# Side-chain swaps in a nanobody against a Bacillus L,D-TPase domain protein

The target was an L,D-TPase catalytic domain-containing protein from Bacillus.

Target sequence: MSSPRGKYTIGSAFGRQGNPGTKLPFINLTQNHVWVDDSTSPYYNTLQEKPVRGRWKSAKNMYIPAYDYGFVINYNTESRTPYKGSAIFFHVSTSWTEGCTGVDKQNVIDMLRWIDPGKNPVIIQTPEHELTNY

Starting nanobody, numbered sequentially: QVQLVESGGGLVQAGGSLRLSCAASGFTISDYLMHWYRQAPGKEREWVAAIISGDGRTHYADSVKGRFTISRDNAKNTVYLQMNSLKPEDTAVYYCNVEIIRGGIPTGKYWGQGTQVTVSS

This is the structural model for those sequences.
Amino acid sequence: MSSPRGKYTIGSAFGRQGNPGTKLPFINLTQNHVWVDDSTSPYYNTLQEKPVRGRWKSAKNMYIPAYDYGFVINYNTESRTPYKGSAIFFHVSTSWTEGCTGVDKQNVIDMLRWIDPGKNPVIIQTPEHELTNY
Amino acid sequence: QVQLVESGGGLVQAGGSLRLSCAASGFTISDYLMHWYRQAPGKEREWVAAIISGDGRTHYADSVKGRFTISRDNAKNTVYLQMNSLKPEDTAVYYCNVEIIRGGIPTGKYWGQGTQVTVSS
């Protein structure tokens, strides 16, 4: 399946390291937070908390270093159509590269501080941005 | 103001049927994820069935598949649970629930006060 192209609204911010000063709604991630990627679940493509109690068969663990800071790009977050894919997150890049980790994390923090939901911000997704969408 | 009012509970013999209703006000039911849950005495509340926003895809817990049907009437802003082939283990208070999800994020959950279903042998 090709990557989705388009203009998408920005959703909630999230992170493991506390609100960095964003005007976006901010979710403090815990070890119980998952993003449901089971397309047969009524909870597909939503943030949920363990325990599962039979509500989905699979979910992405959200409590990982890449999600020290990030925000939701609103792809398939309203219709939640099976097989169109789950949410896209803008987040800290994977991070064993010295110097790059600090710069990448700081760039996410700077974006989160700059984004103003009152100005209806959007993100435009093209093939050139694939590295940052995952 | 979001309100959910369940009705249709009662006493029924095993093998029988009941239809529960959940009248909603303060929001449009087709825009949100609607659920039925139940809670038997001394047990934790458990999920029973869901109908998803938009196209109305339905989902069921394994314990009720084939016996229960969730549906909605958008004109009446009402969700239903048709319960057939009832068993004593279906005895519980049944709750209607709406989950408000914006951009994949739950922002609110609202519960009705419940309706009692008692299935005798």
């Amino acid at each position: 399946m090709s990557s989705p192209r388009g203009k998408y609204t920005i959703g909630s911010a999230f992170g493991r390291q506390g609100n960095p000063g964003t005007k976006l709604p901010f979710i403090n991630l815990t070890q119980n937070h998952v993003w449901v990627d089971d397309s047969t679940s009524p909870y597909y493509n939503t943030l949920q908390e363990k325990p599962v109690r039979g509500r989905w068969k699979s979910a992405k663990n959200m409590y990982i270093p890449a999600y020290d800071y990030g925000f939701v790009i609103n792809y398939n977050t309203e219709s939640r159509t099976p097989y169109k894919g789950s949410a896209i997150f803008f987040h800290v890049s994977t991070s064993w590269t010295e110097g790059c980790t600090g710069v990448d994390k700081q760039n996410v923090i700077d974006m989160l501080r700059w984004i103003d939901p009152g100005k209806n911000p959007v993100i435009i997704q093209t093939p050139e941005h694939e590295l940052t969408n995952y | 103001q979001v309100q959910l009012v369940e009705s249709g509970g009662g006493l029924v013999q095993a093998g029988g049927s009941l239809r529960l209703s959940c009248a909603a006000s303060g929001f449009t039911i087709s825009d949100y994820l609607m659920h039925w849950y139940r809670q038997a005495p001394g047990k934790e509340r458990e999920w029973v069935a869901a109908i998803i926003s938009g196209d109305g895809r339905t989902h069921y817990a394994d314990s009720v598949k084939g016996r229960f049907t969730i549906s909605r009437d958008n004109a009446k802003n009402t969700v239903y649970l048709q319960m057939n082939s009832l068993k004593p283990e279906d005895t519980a208070v049944y709750y209607c629930n709406v989950e408000i999800i914006r951009g994949g994020i739950p922002t609110g959950k609202y519960w009705g006060q419940g309706t009692q279903v008692t299935v005798s042998s």

Every structure and outcome below was computed, and none was measured.

## 1. H59L and I101Y

Binder H59, in CDR2, hydrogen-bonded to the backbone of target T40 and lay against target P42, while I101, in CDR3, rested on target T46. One would expect the H59L/I101Y mutant to bind more weakly than the starting design, which remained the reference. It could not be placed reliably on the target. The lost hydrogen-bonding group or the bulkier tyrosine may have been responsible.

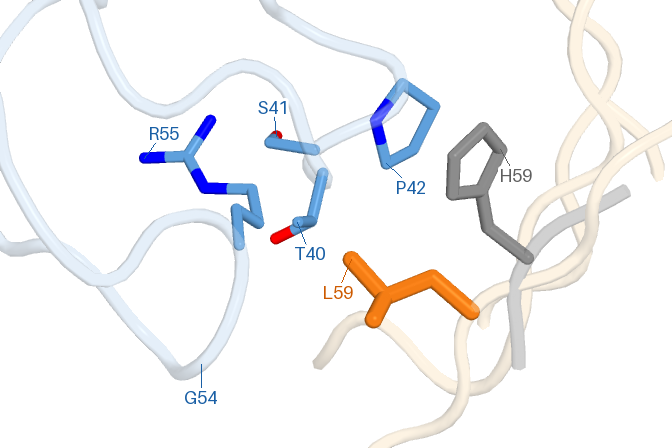
H59L near target T40, P42 and R55, with the old side chain gray, the new one orange and target residues blue. Throughout, dashed lines are the polar contacts of just the one model drawn; the discussion ignores those that don't recur across predictions.

## 2. K109S

Binder K109, in CDR3, held its positive charge close to target R55. Following K109S, the complex was predicted to be more stable, and this mutant became the reference. Serine made no lasting contact, so the gain probably came from removing repulsion.

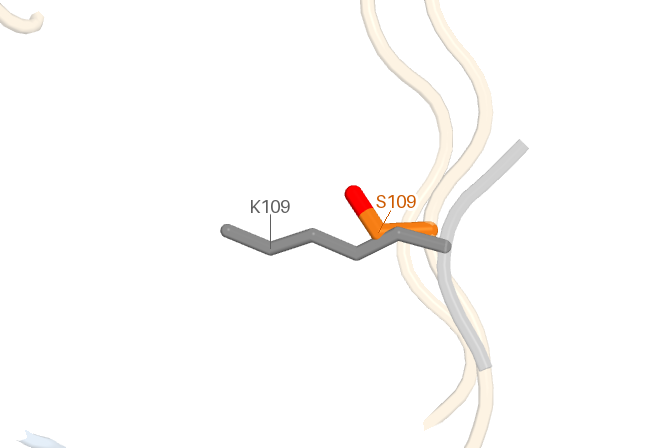
K109S, with no target residue near enough to be drawn.

## 3. R57P and I101T

Binder R57, in CDR2, hydrogen-bonded to the backbone of target S79, and binder I101 lay against target T46. Together, R57P and I101T were expected to leave binding about as it was, and neither was kept. Proline had no steady partner, and threonine only grazed target T46 and R80. Binder L33 gained packing against target P42 and binder E99 a hydrogen bond to target Q48, perhaps offsetting those losses.

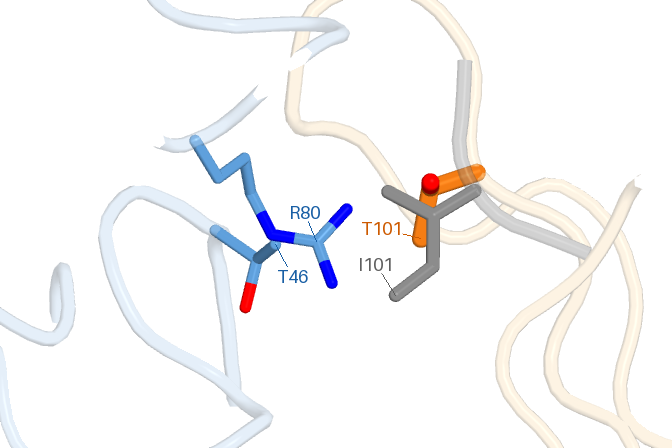
I101T beside target T46 and R80.

## 4. H35F and G104V

Binder H35, in CDR1, sat against target P42 and Y43 and hydrogen-bonded to the latter. G104, in CDR3, shared a backbone hydrogen bond with target L47. When H35F and G104V were modeled, the complex was destabilized, and the reference stood.

Phenylalanine kept the packing but lost the hydrogen bond. Valine kept the backbone bond and met target W35, V72 and T77, while binder I105 lost contact with W35. Either the missing polar bond or a disturbed CDR3 could have explained the decline.

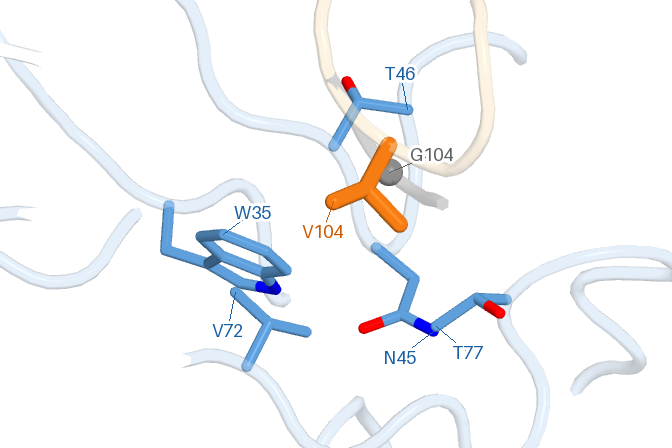
G104V among target W35, V72 and T77.

## 5. I105L and P106F

In CDR3, I105 nestled against a largely hydrophobic patch of target S12, I27, W35 and L47, and binder P106 also touched L47. With I105L and P106F applied, contact with the target was predicted to weaken greatly, so both were dropped. No dependable binding arrangement emerged. The patch may have needed isoleucine's particular branching, or the loop may have needed proline's rigidity.

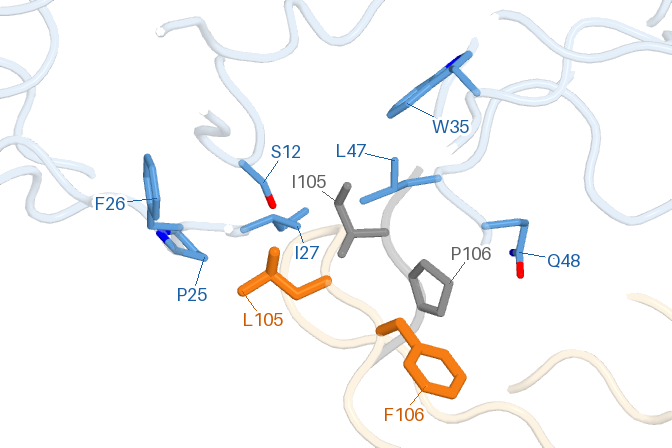
I105L and P106F near target S12, I27, W35 and L47.

## 6. G104V

The backbone of binder G104 paired with that of target L47. With G104V alone in place, the modeled target was engaged far worse than by the reference, which was retained. The nanobody's position became uncertain. Glycine takes little room and allows unusual backbone angles, and the loop probably relied on one of these traits. The contacts did not explain why valine had cost less alongside H35F.

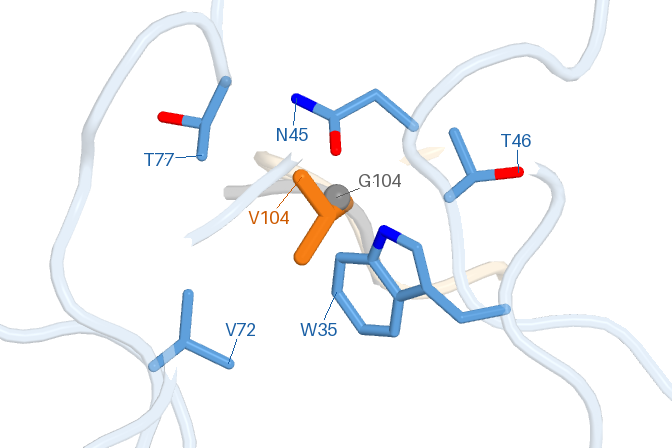
G104V with target W35, N45, T46, V72 and T77.

## 7. L33N and I52N

Binder L33, in CDR1, only brushed target P42 and R80, and I52, in CDR2, had no consistent partner. The L33N/I52N mutant was expected to bind more tightly than the reference, and replaced it.

Binder N33 hydrogen-bonded to the backbone of target P42, N52 lightly touched that proline, and binder E99 gained a hydrogen bond to target Q48. Replacing two underused, branched hydrophobic side chains may have improved the fit around P42, though neither swap was isolated.

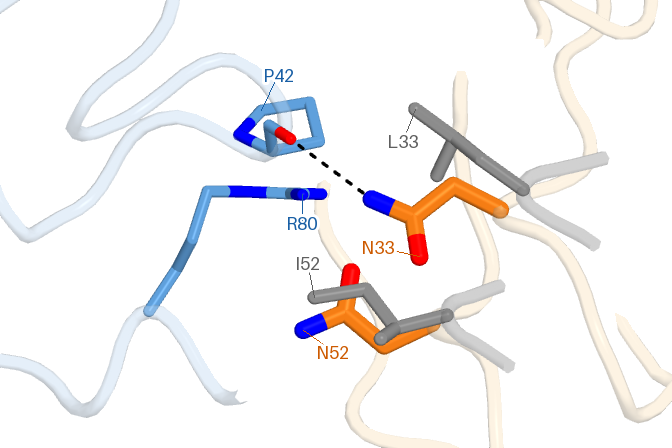
L33N and I52N near target P42 and R80.

## 8. E99D

Binder E99, in CDR3, hydrogen-bonded to target Q48. Following E99D, the computed complex was far less stable, and the swap was discarded. The mutant found no convincing placement. Aspartate keeps the charge but is one carbon shorter, which suggested that reach toward Q48 mattered.

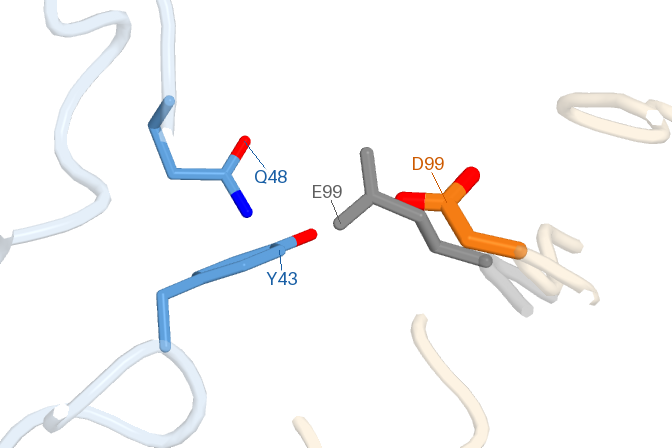
E99D, laid onto the earlier design's pose, near target Y43 and Q48.

## 9. R57Y and I105D

Binder R57 now only skimmed target S79 and P82, while binder I105 still covered target S12, I27, W35 and L47. R57Y with I105D was expected to weaken binding severely, leaving the reference unchanged. The new contacts could not be assigned. Burying a charged aspartate against hydrophobic residues seemed the likelier cause, although tyrosine could have contributed.

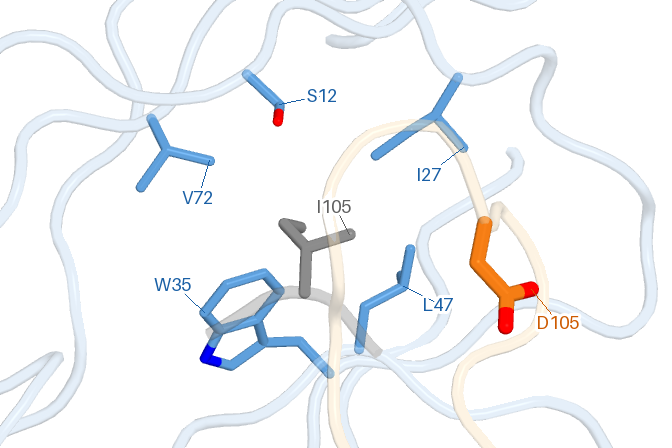
I105D, overlaid on the earlier design's pose, among target I27, W35 and L47.

## 10. H35V and I105W

Binder H35 touched target P42 and Y43, hydrogen-bonding to the tyrosine, and binder I105 occupied the hydrophobic patch. When H35V and I105W were modeled, the complex was strongly destabilized, and neither was kept.

Valine scarcely reached target Y43, while tryptophan covered the same patch plus target V72. Binder W47 lost its backbone bond to target R53, and binder D62 lost its salt bridge to target K57, which also no longer lay near the like-charged binder K65. Binder N33 gained a hydrogen bond to target R80, and binder E44 a salt bridge to target R53. Such scattered changes suggested that the nanobody had shifted into a poorer fit.

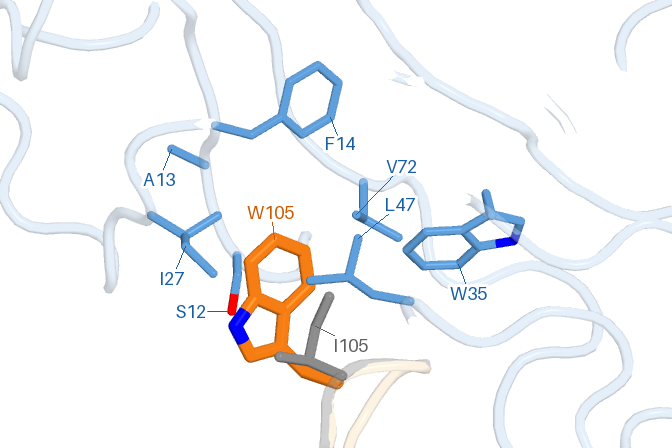
I105W among target S12, I27, W35, L47 and V72.

## 11. N33H

Binder N33 hydrogen-bonded to the backbone of target P42. With N33H applied, contact with the target was predicted to persist about unchanged, so the reference kept asparagine. Histidine leaned on P42 and hydrogen-bonded to target R80 instead, apparently an even trade.

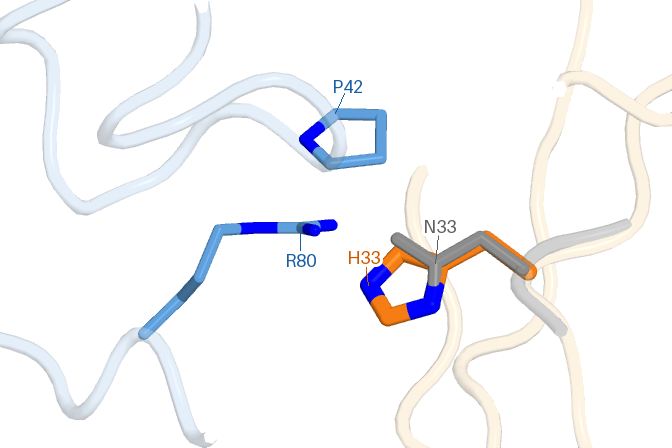
N33H beside target P42 and R80.

## 12. G103T and G104R

The backbone of binder G103 hydrogen-bonded to target E78, and that of G104 to the backbone of target L47. With G103T and G104R in place, predicted engagement was far worse than for the reference, and both were rejected. No bound geometry could be trusted. Adding side chains to both glycines may have distorted the loop that presented binder I105.

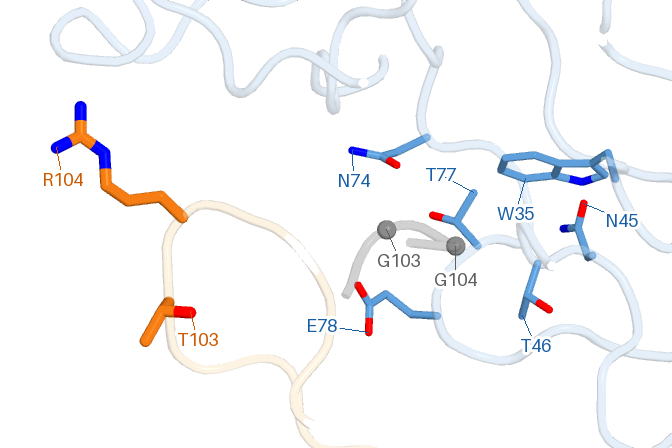
G103T and G104R, laid onto the earlier design's pose, near target W35, T77 and E78.

## 13. N52D and G104N

Binder N52 made glancing contact with target P42, and binder G104 bonded to the backbone of target L47. One would expect the N52D/G104N mutant to bind far more weakly, so the reference stayed. Its placement was unresolved. Losing glycine plausibly hurt again, but the new charge at position 52 was not tested separately.

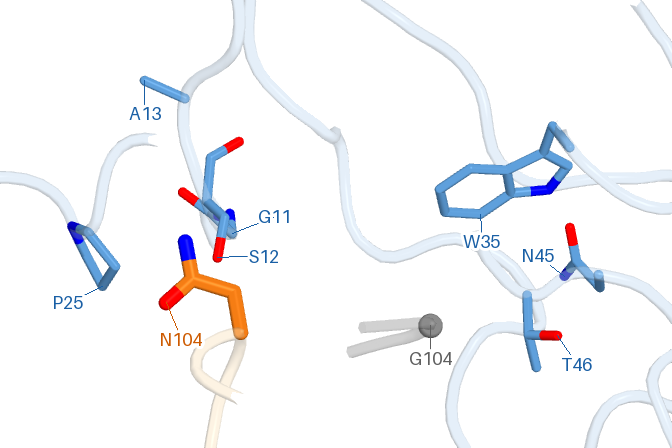
G104N, overlaid on the earlier design's pose, near target S12, W35, N45 and T46.

## 14. A50M and G103T

Binder A50, in CDR2, sat against target P42, and the binder's G103 backbone bonded to target E78. Following A50M and G103T, the modeled complex was much less stable, and neither was carried forward. The nanobody settled into no clear position. Methionine may have crowded P42, or threonine may have strained CDR3.

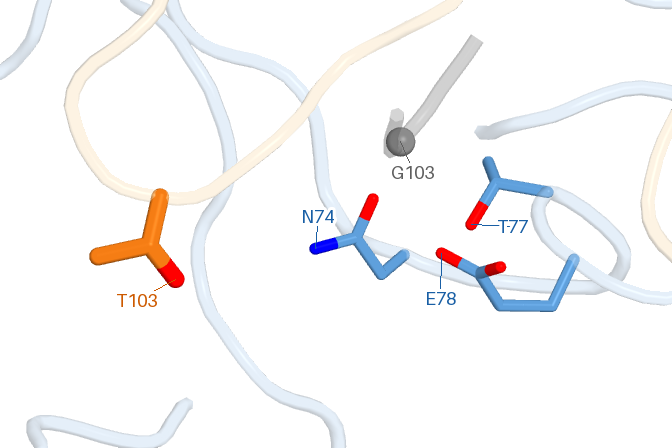
G103T, laid onto the earlier design's pose, beside target N74, T77 and E78.

## 15. N97M and G104M

Binder N97, at the base of CDR3, just reached target Y43, and binder G104 paired with the backbone of target L47. N97M with G104M was expected to weaken binding sharply, and the reference held. No reliable contacts could be read. The result fitted a need for glycine at position 104, although N97M's share was unknown.

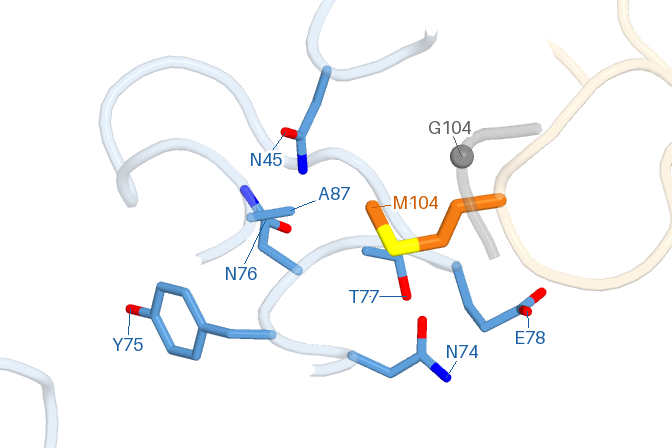
G104M, overlaid on the earlier design's pose, near target N45, N74, T77 and E78.

## 16. N33M and G108E

Binder N33 bonded to the backbone of target P42, while G108, in CDR3, had no regular contact. When N33M and G108E were modeled, the complex was stabilized, and this mutant became the reference.

Methionine lay against P42 without the hydrogen bond, glutamate found no steady partner, and binder K65 no longer sat near target K57. Better packing or reduced repulsion may have helped, but neither swap could be credited alone.

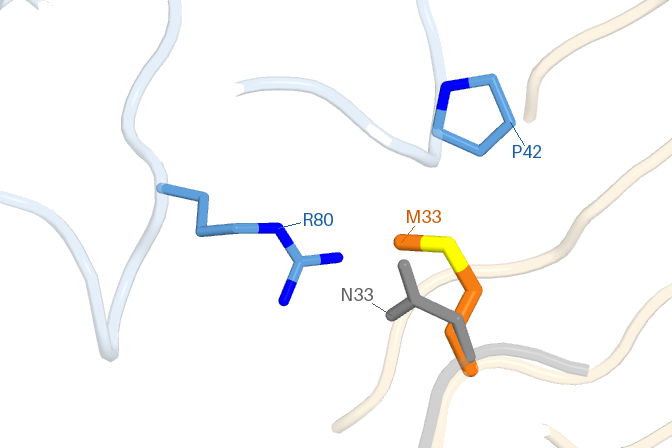
N33M beside target P42 and R80.

## The resulting design

The best design carried L33M, I52N, G108E and K109S, and was predicted to bind far better than the start.

Final sequence: QVQLVESGGGLVQAGGSLRLSCAASGFTISDYMMHWYRQAPGKEREWVAAINSGDGRTHYADSVKGRFTISRDNAKNTVYLQMNSLKPEDTAVYYCNVEIIRGGIPTESYWGQGTQVTVSS

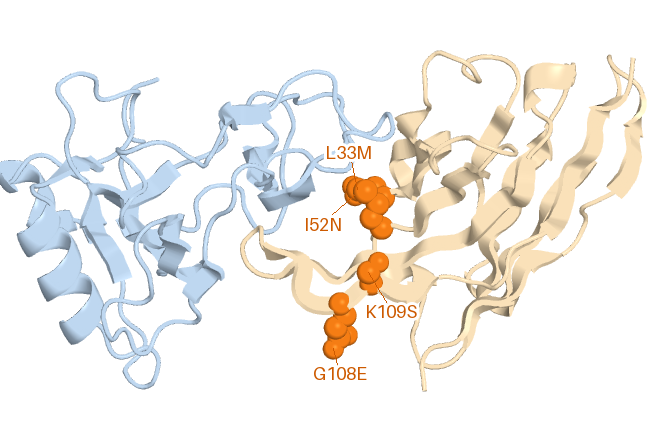
The whole final complex, with the target pale blue, the binder pale orange and side chains that differ from the start as orange spheres.

## What this target wants from a binder

The predictions favored a close fit around target P42 and Y43. Binder M33, H35, W47, A50 and H59 surrounded the proline, while H35 and Y37 hydrogen-bonded to the tyrosine. Position 33 was permissive, accommodating asparagine, histidine or methionine.

In CDR3, they favored glycine at 104, bonded to the backbone of target L47, followed by hydrophobic I105 against target I27, W35 and L47, with binder P106 alongside. They also preferred glutamate at binder position 99, apparently long enough to reach target Q48. Near the target's basic residues, the best design had neutral serine at 109 and a salt bridge from binder D62 to target K57.

Single swaps argued against valine at 104, aspartate at 99 and lysine at 109. Every mutant that altered binder H35, A50, H59, G103, I105 or P106 also fared worse, though always with a second swap present. Overall, the predictions favored preserving the CDR3 tip, relieving like-charge repulsion and adjusting the loosely engaged positions near target P42.